The target was a MoaF-like domain-containing protein with this sequence: MNASTRRPPFAGKTFEVRYDGLTALNAYDEDGRHMRYAITDGPYAGATGEVEYTWQPVAADTYAIAWQEADRATVVHIDDFAAGTSRTFFTAASLDFHRLDGSLRAV

The starting design was an 82-residue minibinder: SEEEEMTEEEREEEIRRKLREFEREFEEIEREAERGNLREAERKLKNLIVDYIEELEPYESEEARELLRRIVRFLQDIRRRQ

This is the structural model for those sequences.
Amino acid sequence: MNASTRRPPFAGKTFEVRYDGLTALNAYDEDGRHMRYAITDGPYAGATGEVEYTWQPVAADTYAIAWQEADRATVVHIDDFAAGTSRTFFTAASLDFHRLDGSLRAV
Amino acid sequence: SEEEEMTEEEREEEIRRKLREFEREFEEIEREAERGNLREAERKLKNLIVDYIEELEPYESEEARELLRRIVRFLQDIRRRQ
């Protein structure tokens, strides 16, 4: 009998994340392995992508969600789905490091 | 439908068919916003973008990207009006 970690509770759902200067729609596939996004505000508005992510519960309703982009940028979200908050640690391919704090809302 | 292999011509026809469907839906949403239903239009725009990610983005079509940019721009405009 497989446990609660097989598929995260956010699989199959779409969330809007809003940070200062960056808003995106993150669509988590039902498979619990892929996420597709579209950037809807900021300098990259209109950009899309697909990533394979890993995830881990870190508290009740809070998950670490991490992936690497095609250009090898590395992204880690700490997302609290009950509080509706998101913190992102993003290392660009250039190795520039960014920390973004913002909101998370179901679409 | 043909799920195994498509000719380049069939692929282009499918892309154009999907683009027409998306454009028609976008126009319906624009009319809804003109009628003052800004919250519902915003919700539908977000869902249309999700559909785009699933159905059009994999084709890597420049026409589709241009449509997405128009949709995103309209979404930004609606947000400003609320």
């Amino acid at each position: 009998m497989n446990a609660s970690t097989r598929r995260p509770p956010f699989a199959g759902k779409t969330f809007e994340v809003r940070y200062d200067g960056l808003t995106a729609l993150n669509a988590y596939d039902e498979d619990g392995r892929h996420m597709r996004y579209a950037i809807t505000d900021g300098p990259y508005a209109g950009a899309t992508g697909e990533v394979e992510y890993t995830w881990q519960p870190v508290a009740a309703d809070t998950y670490a969600i991490a992936w690497q982009e095609a250009d090898r940028a590395t992204v880690v979200h700490i997302d609290d789905f009950a509080a509706g908050t998101s913190r992102t640690f993003f290392t660009a391919a250039s190795l520039d490091f960014h920390r973004l704090d913002g909101s998370l809302r179901a679409v | 439908s043909e799920e195994e292999e498509m000719t380049e011509e069939e692929r282009e026809e499918e892309i154009r068919r999907k683009l027409r469907e998306f454009e028609r839906e976008f126009e319906e949403i624009e009319r809804e916003a003109e009628r003052g239903n800004l919250r519902e239009a915003e919700r539908k725009l977000k869902n249309l973008i999700v559909d785009y990610i699933e159905e059009l983005e994999p084709y890597e079509s420049e026409e589709a990207r241009e449509l997405l940019r128009r949709i995103v721009r309209f979404l930004q405009d609606i947000r400003r009006r609320q």

The site lay mostly on the target's β-strands. There, Leu25, Ala38 and several threonines offered surface for packing, alongside the charged Glu16, Arg18, Arg36, Asp41 and Arg105. The binder met this surface with helices 2 and 3. All structures and outcomes described here were computed rather than measured, and would need testing at the bench.

## Round 1: Leu68Gln

With Leu68Gln, the binder was predicted to bind far less readily than the starting design. On helix 3, Leu68 had grazed target Gly46 and Thr48. Glutamine brushed these and Ala38, but binder Glu57 lost its hydrogen bond and packing with target Thr48. A polar amide here may have unsettled the neighboring interface.

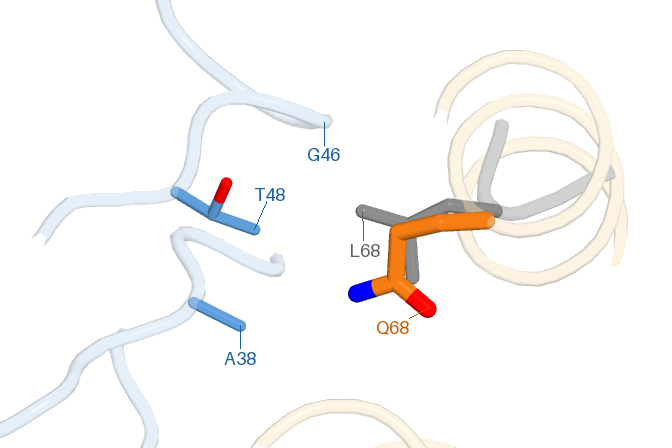
Leu68Gln, with the old side chain in gray, the new one in orange, and target Ala38, Gly46 and Thr48 in blue. These views use one predicted model apiece and draw its polar contacts as dashes; a bond that most other predictions lack is treated as absent in the text.

## Round 2: Arg79Trp

Predicted affinity fell sharply below the running best after Arg79Trp. Arg79, on helix 3, had formed a salt bridge with target Glu16 despite sitting near the positive target Arg18. Tryptophan lay against target Thr40 and Asp41 instead, and this packing apparently could not replace the charge pair.

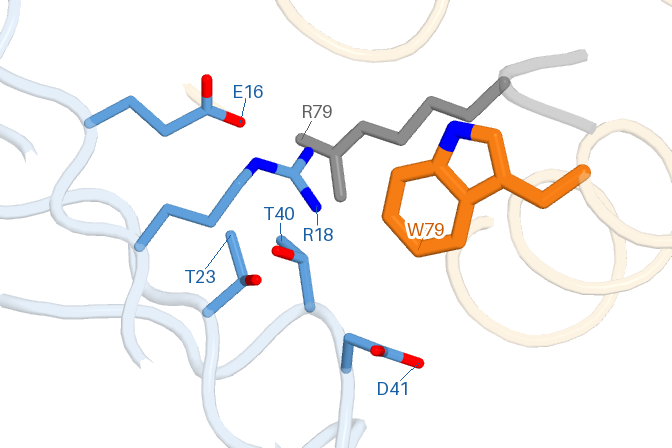
Arg79Trp with target Glu16, Arg18, Thr40 and Asp41.

## Round 3: Ile49Arg

The modelled effect of Ile49Arg on binding was strongly detrimental. Ile49 had reached from helix 2 to target Leu25. The variant could not be placed reliably, leaving its contacts unknown, but a long, charged side chain probably suited this hydrophobic spot poorly.

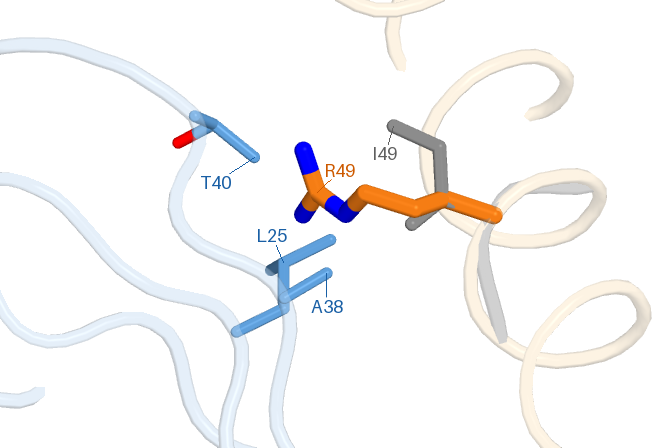
Ile49Arg laid onto the earlier pose, with target Leu25, Ala38 and Thr40.

## Round 4: Lys46Leu

Computed against the running best, Lys46Leu came out positive for binding and was carried forward. On helix 2, Lys46 had formed a salt bridge with target Glu16 and rested against target Leu25 and Val107. Leucine kept only the Leu25 contact, while binder Arg79 came near another positive charge, target Arg105. A compact hydrophobic partner for Leu25 seemingly outweighed both costs, perhaps because lysine is costly to remove from water.

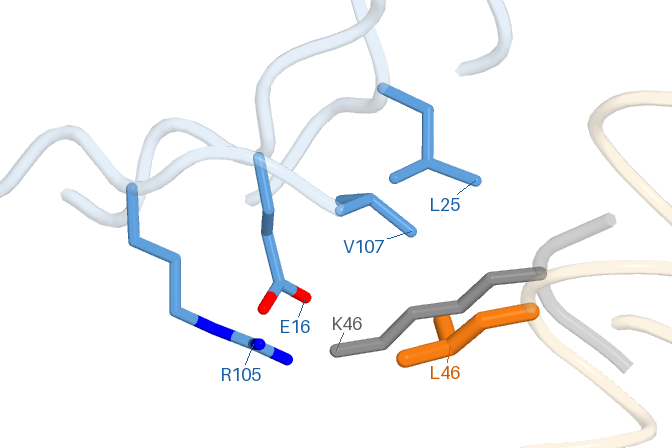
Lys46Leu with target Glu16, Leu25, Arg105 and Val107.

## Round 5: Glu3Ala

For the binder carrying Glu3Ala, predicted association was on par with the running best, so the edit was set aside. Neither side chain made lasting contact with the target from this loop near the binder's N-terminus.

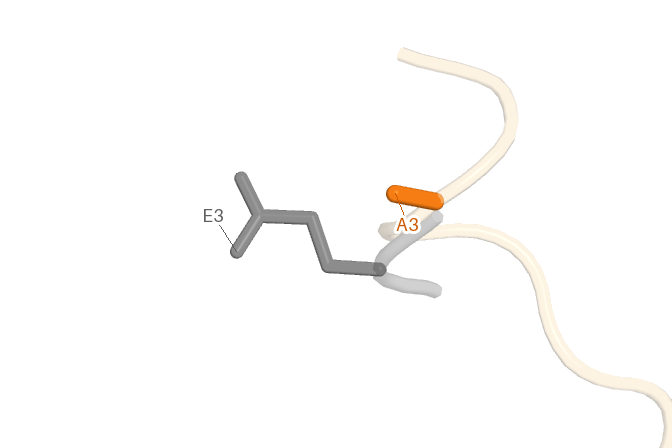
Glu3Ala, with the old binder laid onto the new pose and no target residue close enough to draw.

## Round 6: Ile53Ala

Ile53Ala left the binder expected to bind much less readily. From helix 2, Ile53 had covered a strand segment made of target Arg36, Tyr37 and Ala38. Alanine held no consistent contact, its methyl group presumably too short to reach the sheet.

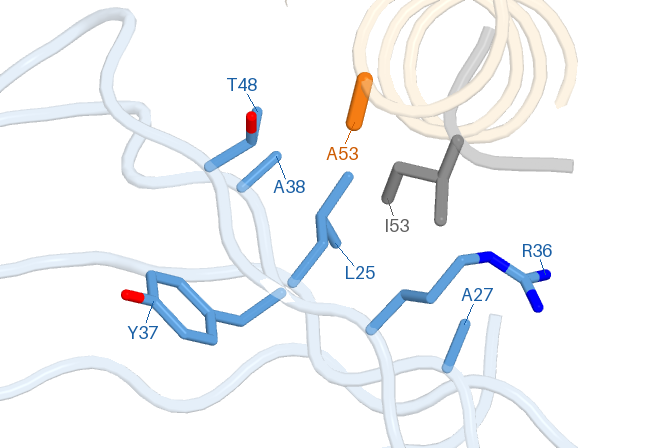
Ile53Ala with target Arg36, Tyr37, Ala38 and their neighbors.

## Round 7: Glu54Tyr

Computed affinity stayed about level with the running best after Glu54Tyr. Glu54, on helix 2, had only skimmed target Arg36. Tyrosine packed against target Ala27 and Arg36 and formed a hydrogen bond with target Asp29. The added contacts did not explain the flat result, and the edit was not kept.

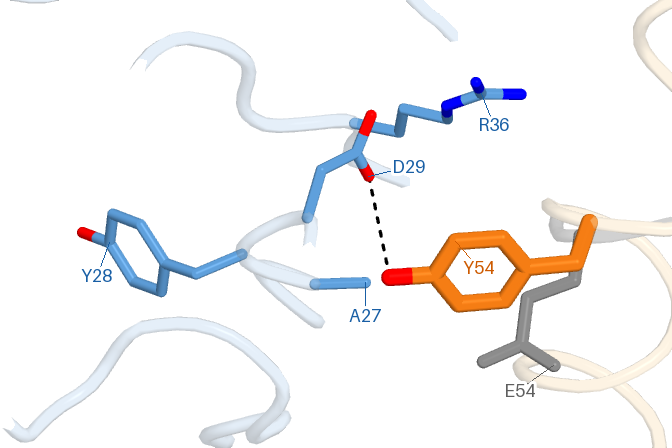
Glu54Tyr with target Ala27, Tyr28, Asp29 and Arg36.

## Round 8: Glu54Asp

The predicted effect of Glu54Asp was neutral, and glutamate stayed. The shorter acid turned a glancing contact with target Arg36 into a salt bridge, and the backbone of binder Ile53 gained a hydrogen bond to the same arginine. Three residues had now fared alike, suggesting that position 54 contributed little.

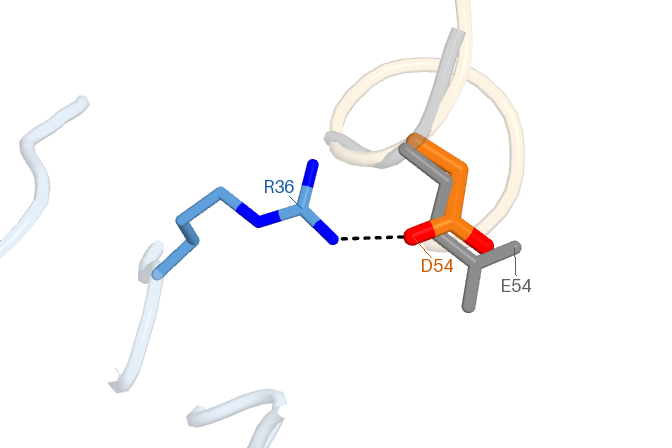
Glu54Asp with target Arg36.

## Round 9: Glu57Ser

Against the running best, the computed outcome of Glu57Ser was flat, and the edit was dropped. On helix 2, Glu57 had both packed against target Thr48 and hydrogen-bonded to it. Serine kept just the packing, implying that the hydrogen bond alone was dispensable.

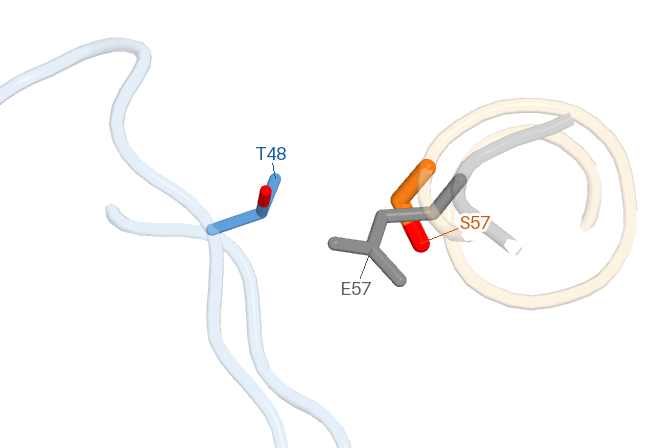
Glu57Ser with target Thr48.

## Round 10: Asn47Met

With Asn47Met, modelled association roughly matched the running best, which stood. Both side chains only brushed the target's terminal Val107 from helix 2, so the more hydrophobic methionine apparently found little to bury itself against.

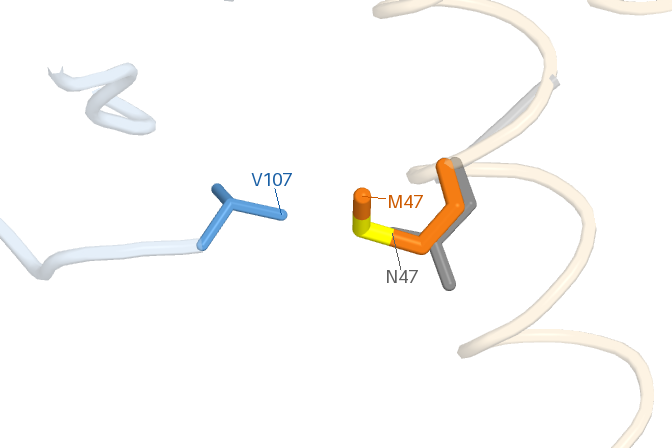
Asn47Met with target Val107.

## Round 11: Leu46Trp

After Leu46Trp, the binder was predicted to engage the target far less readily. Leucine had rested on target Leu25, whereas the tryptophan variant yielded no dependable binding arrangement. Together with round 4, this suggested that position 46 favored a hydrophobic side chain but lacked room for an indole ring.

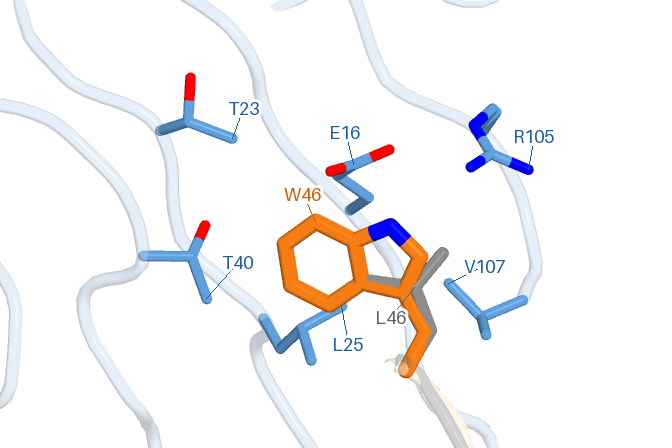
Leu46Trp laid onto the earlier pose, with target residues including Glu16, Leu25 and Val107.

## Round 12: Ile53Leu

Predicted affinity increased following Ile53Leu, which joined Lys46Leu in the running best. Leucine preserved the packing against target Arg36, Tyr37 and Ala38 and extended it to Thr48. Leucine is the same size as isoleucine but branches farther from the backbone, so shape probably mattered. Its greater preference for helices may also have helped.

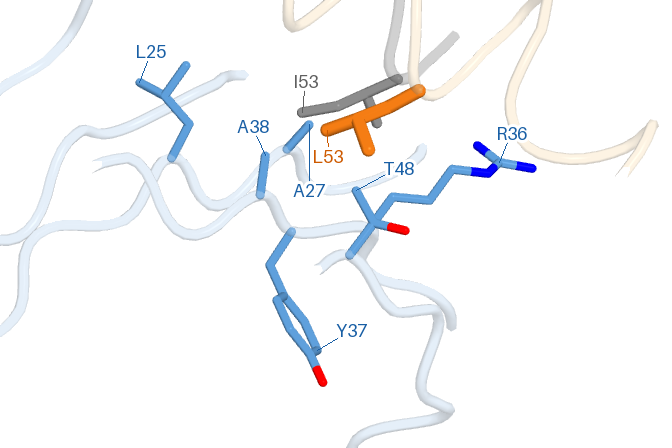
Ile53Leu with target residues including Arg36, Tyr37, Ala38 and Thr48.

## Round 13: Arg39Glu

Arg39Glu had an essentially neutral effect on modelled binding and was not retained. Neither residue steadily touched the target from this part of helix 2, which likely explains why even a charge reversal was tolerated.

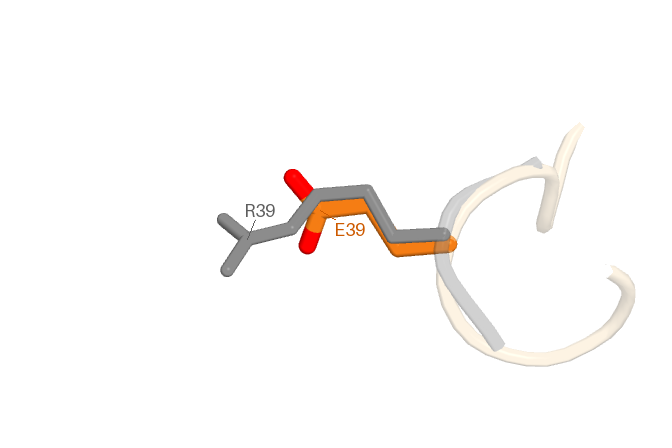
Arg39Glu, with no target residue near enough to show.

## Round 14: Leu75Lys

Computed against the running best, Leu75Lys was negative for binding. Lysine kept leucine's contact from helix 3 to target Thr40 and formed a salt bridge with target Glu16, but sat near target Arg18. Meanwhile, binder Arg79 lost its own bridge to Glu16 and moved away from target Arg105, and binder Glu42 came near the like-charged Glu16. The edit seemingly traded one salt bridge for another while worsening the overall charge arrangement.

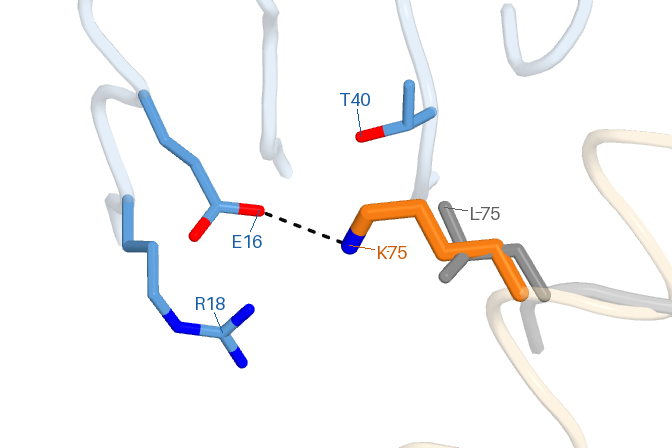
Leu75Lys with target Glu16, Arg18 and Thr40.

## Round 15: Val72Ile

For the binder carrying Val72Ile, expected association was comparable to the running best, so valine remained. Both residues leaned on target Thr40 from helix 3, and binder Gln76 gained a hydrogen bond to that threonine's backbone. Neither this bond nor the extra carbon appeared to add much.

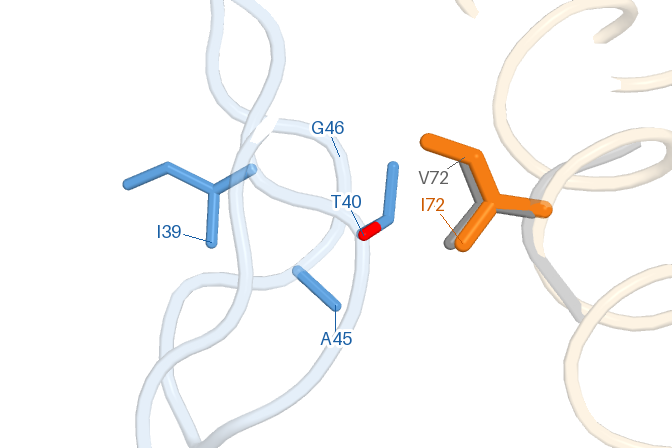
Val72Ile with target Ile39, Thr40, Ala45 and Gly46.

## Round 16: Arg79Pro

With Arg79Pro, the binder was predicted to bind much less readily. Arginine had paired with target Glu16 while lying near target Arg18 and Arg105, but no trustworthy placement emerged for the variant. Like tryptophan, proline could not supply that salt bridge, and its lack of a backbone amide hydrogen may also have disrupted helix 3.

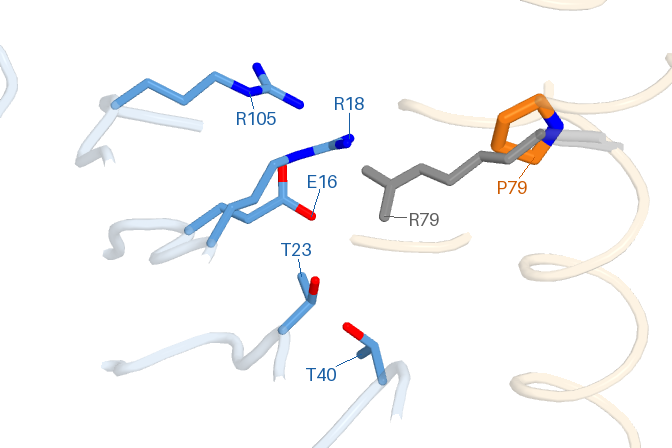
Arg79Pro laid onto the earlier pose, with target residues including Glu16, Arg18 and Arg105.

## The final design

The best design carried Lys46Leu/Ile53Leu and was predicted to bind better than the start: SEEEEMTEEEREEEIRRKLREFEREFEEIEREAERGNLREAERKLLNLIVDYLEELEPYESEEARELLRRIVRFLQDIRRRQ

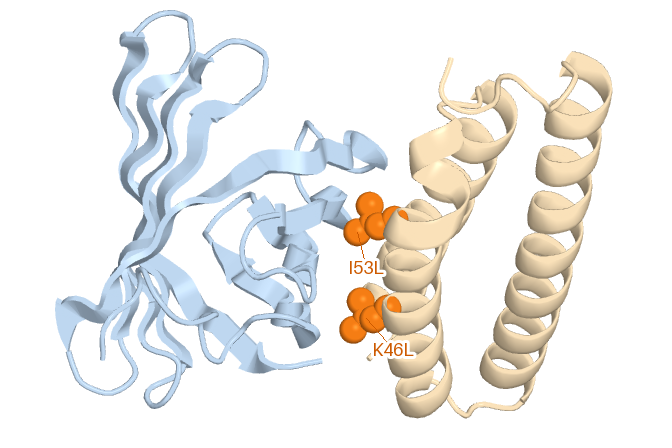
The final complex, with the target in pale blue, the binder in pale orange, and the Lys46Leu/Ile53Leu side chains as orange spheres.

For this target, the predictions favored medium-sized aliphatic side chains along binder helix 2: leucine at 46 and isoleucine at 49 against target Leu25, and leucine at 53 across target Arg36, Tyr37, Ala38 and Thr48. On helix 3, they favored keeping leucine at 68, leucine at 75 against target Thr40, and arginine at 79 paired with target Glu16.

Binder positions 3, 39, 47, 54, 57 and 72 tolerated the edits tried without clear predicted gain, even where new contacts appeared. The predictions argued against polar or charged replacements at 49, 68 and 75, a bulky ring at 46, a very small side chain at 53, and giving up arginine at 79 for tryptophan or proline.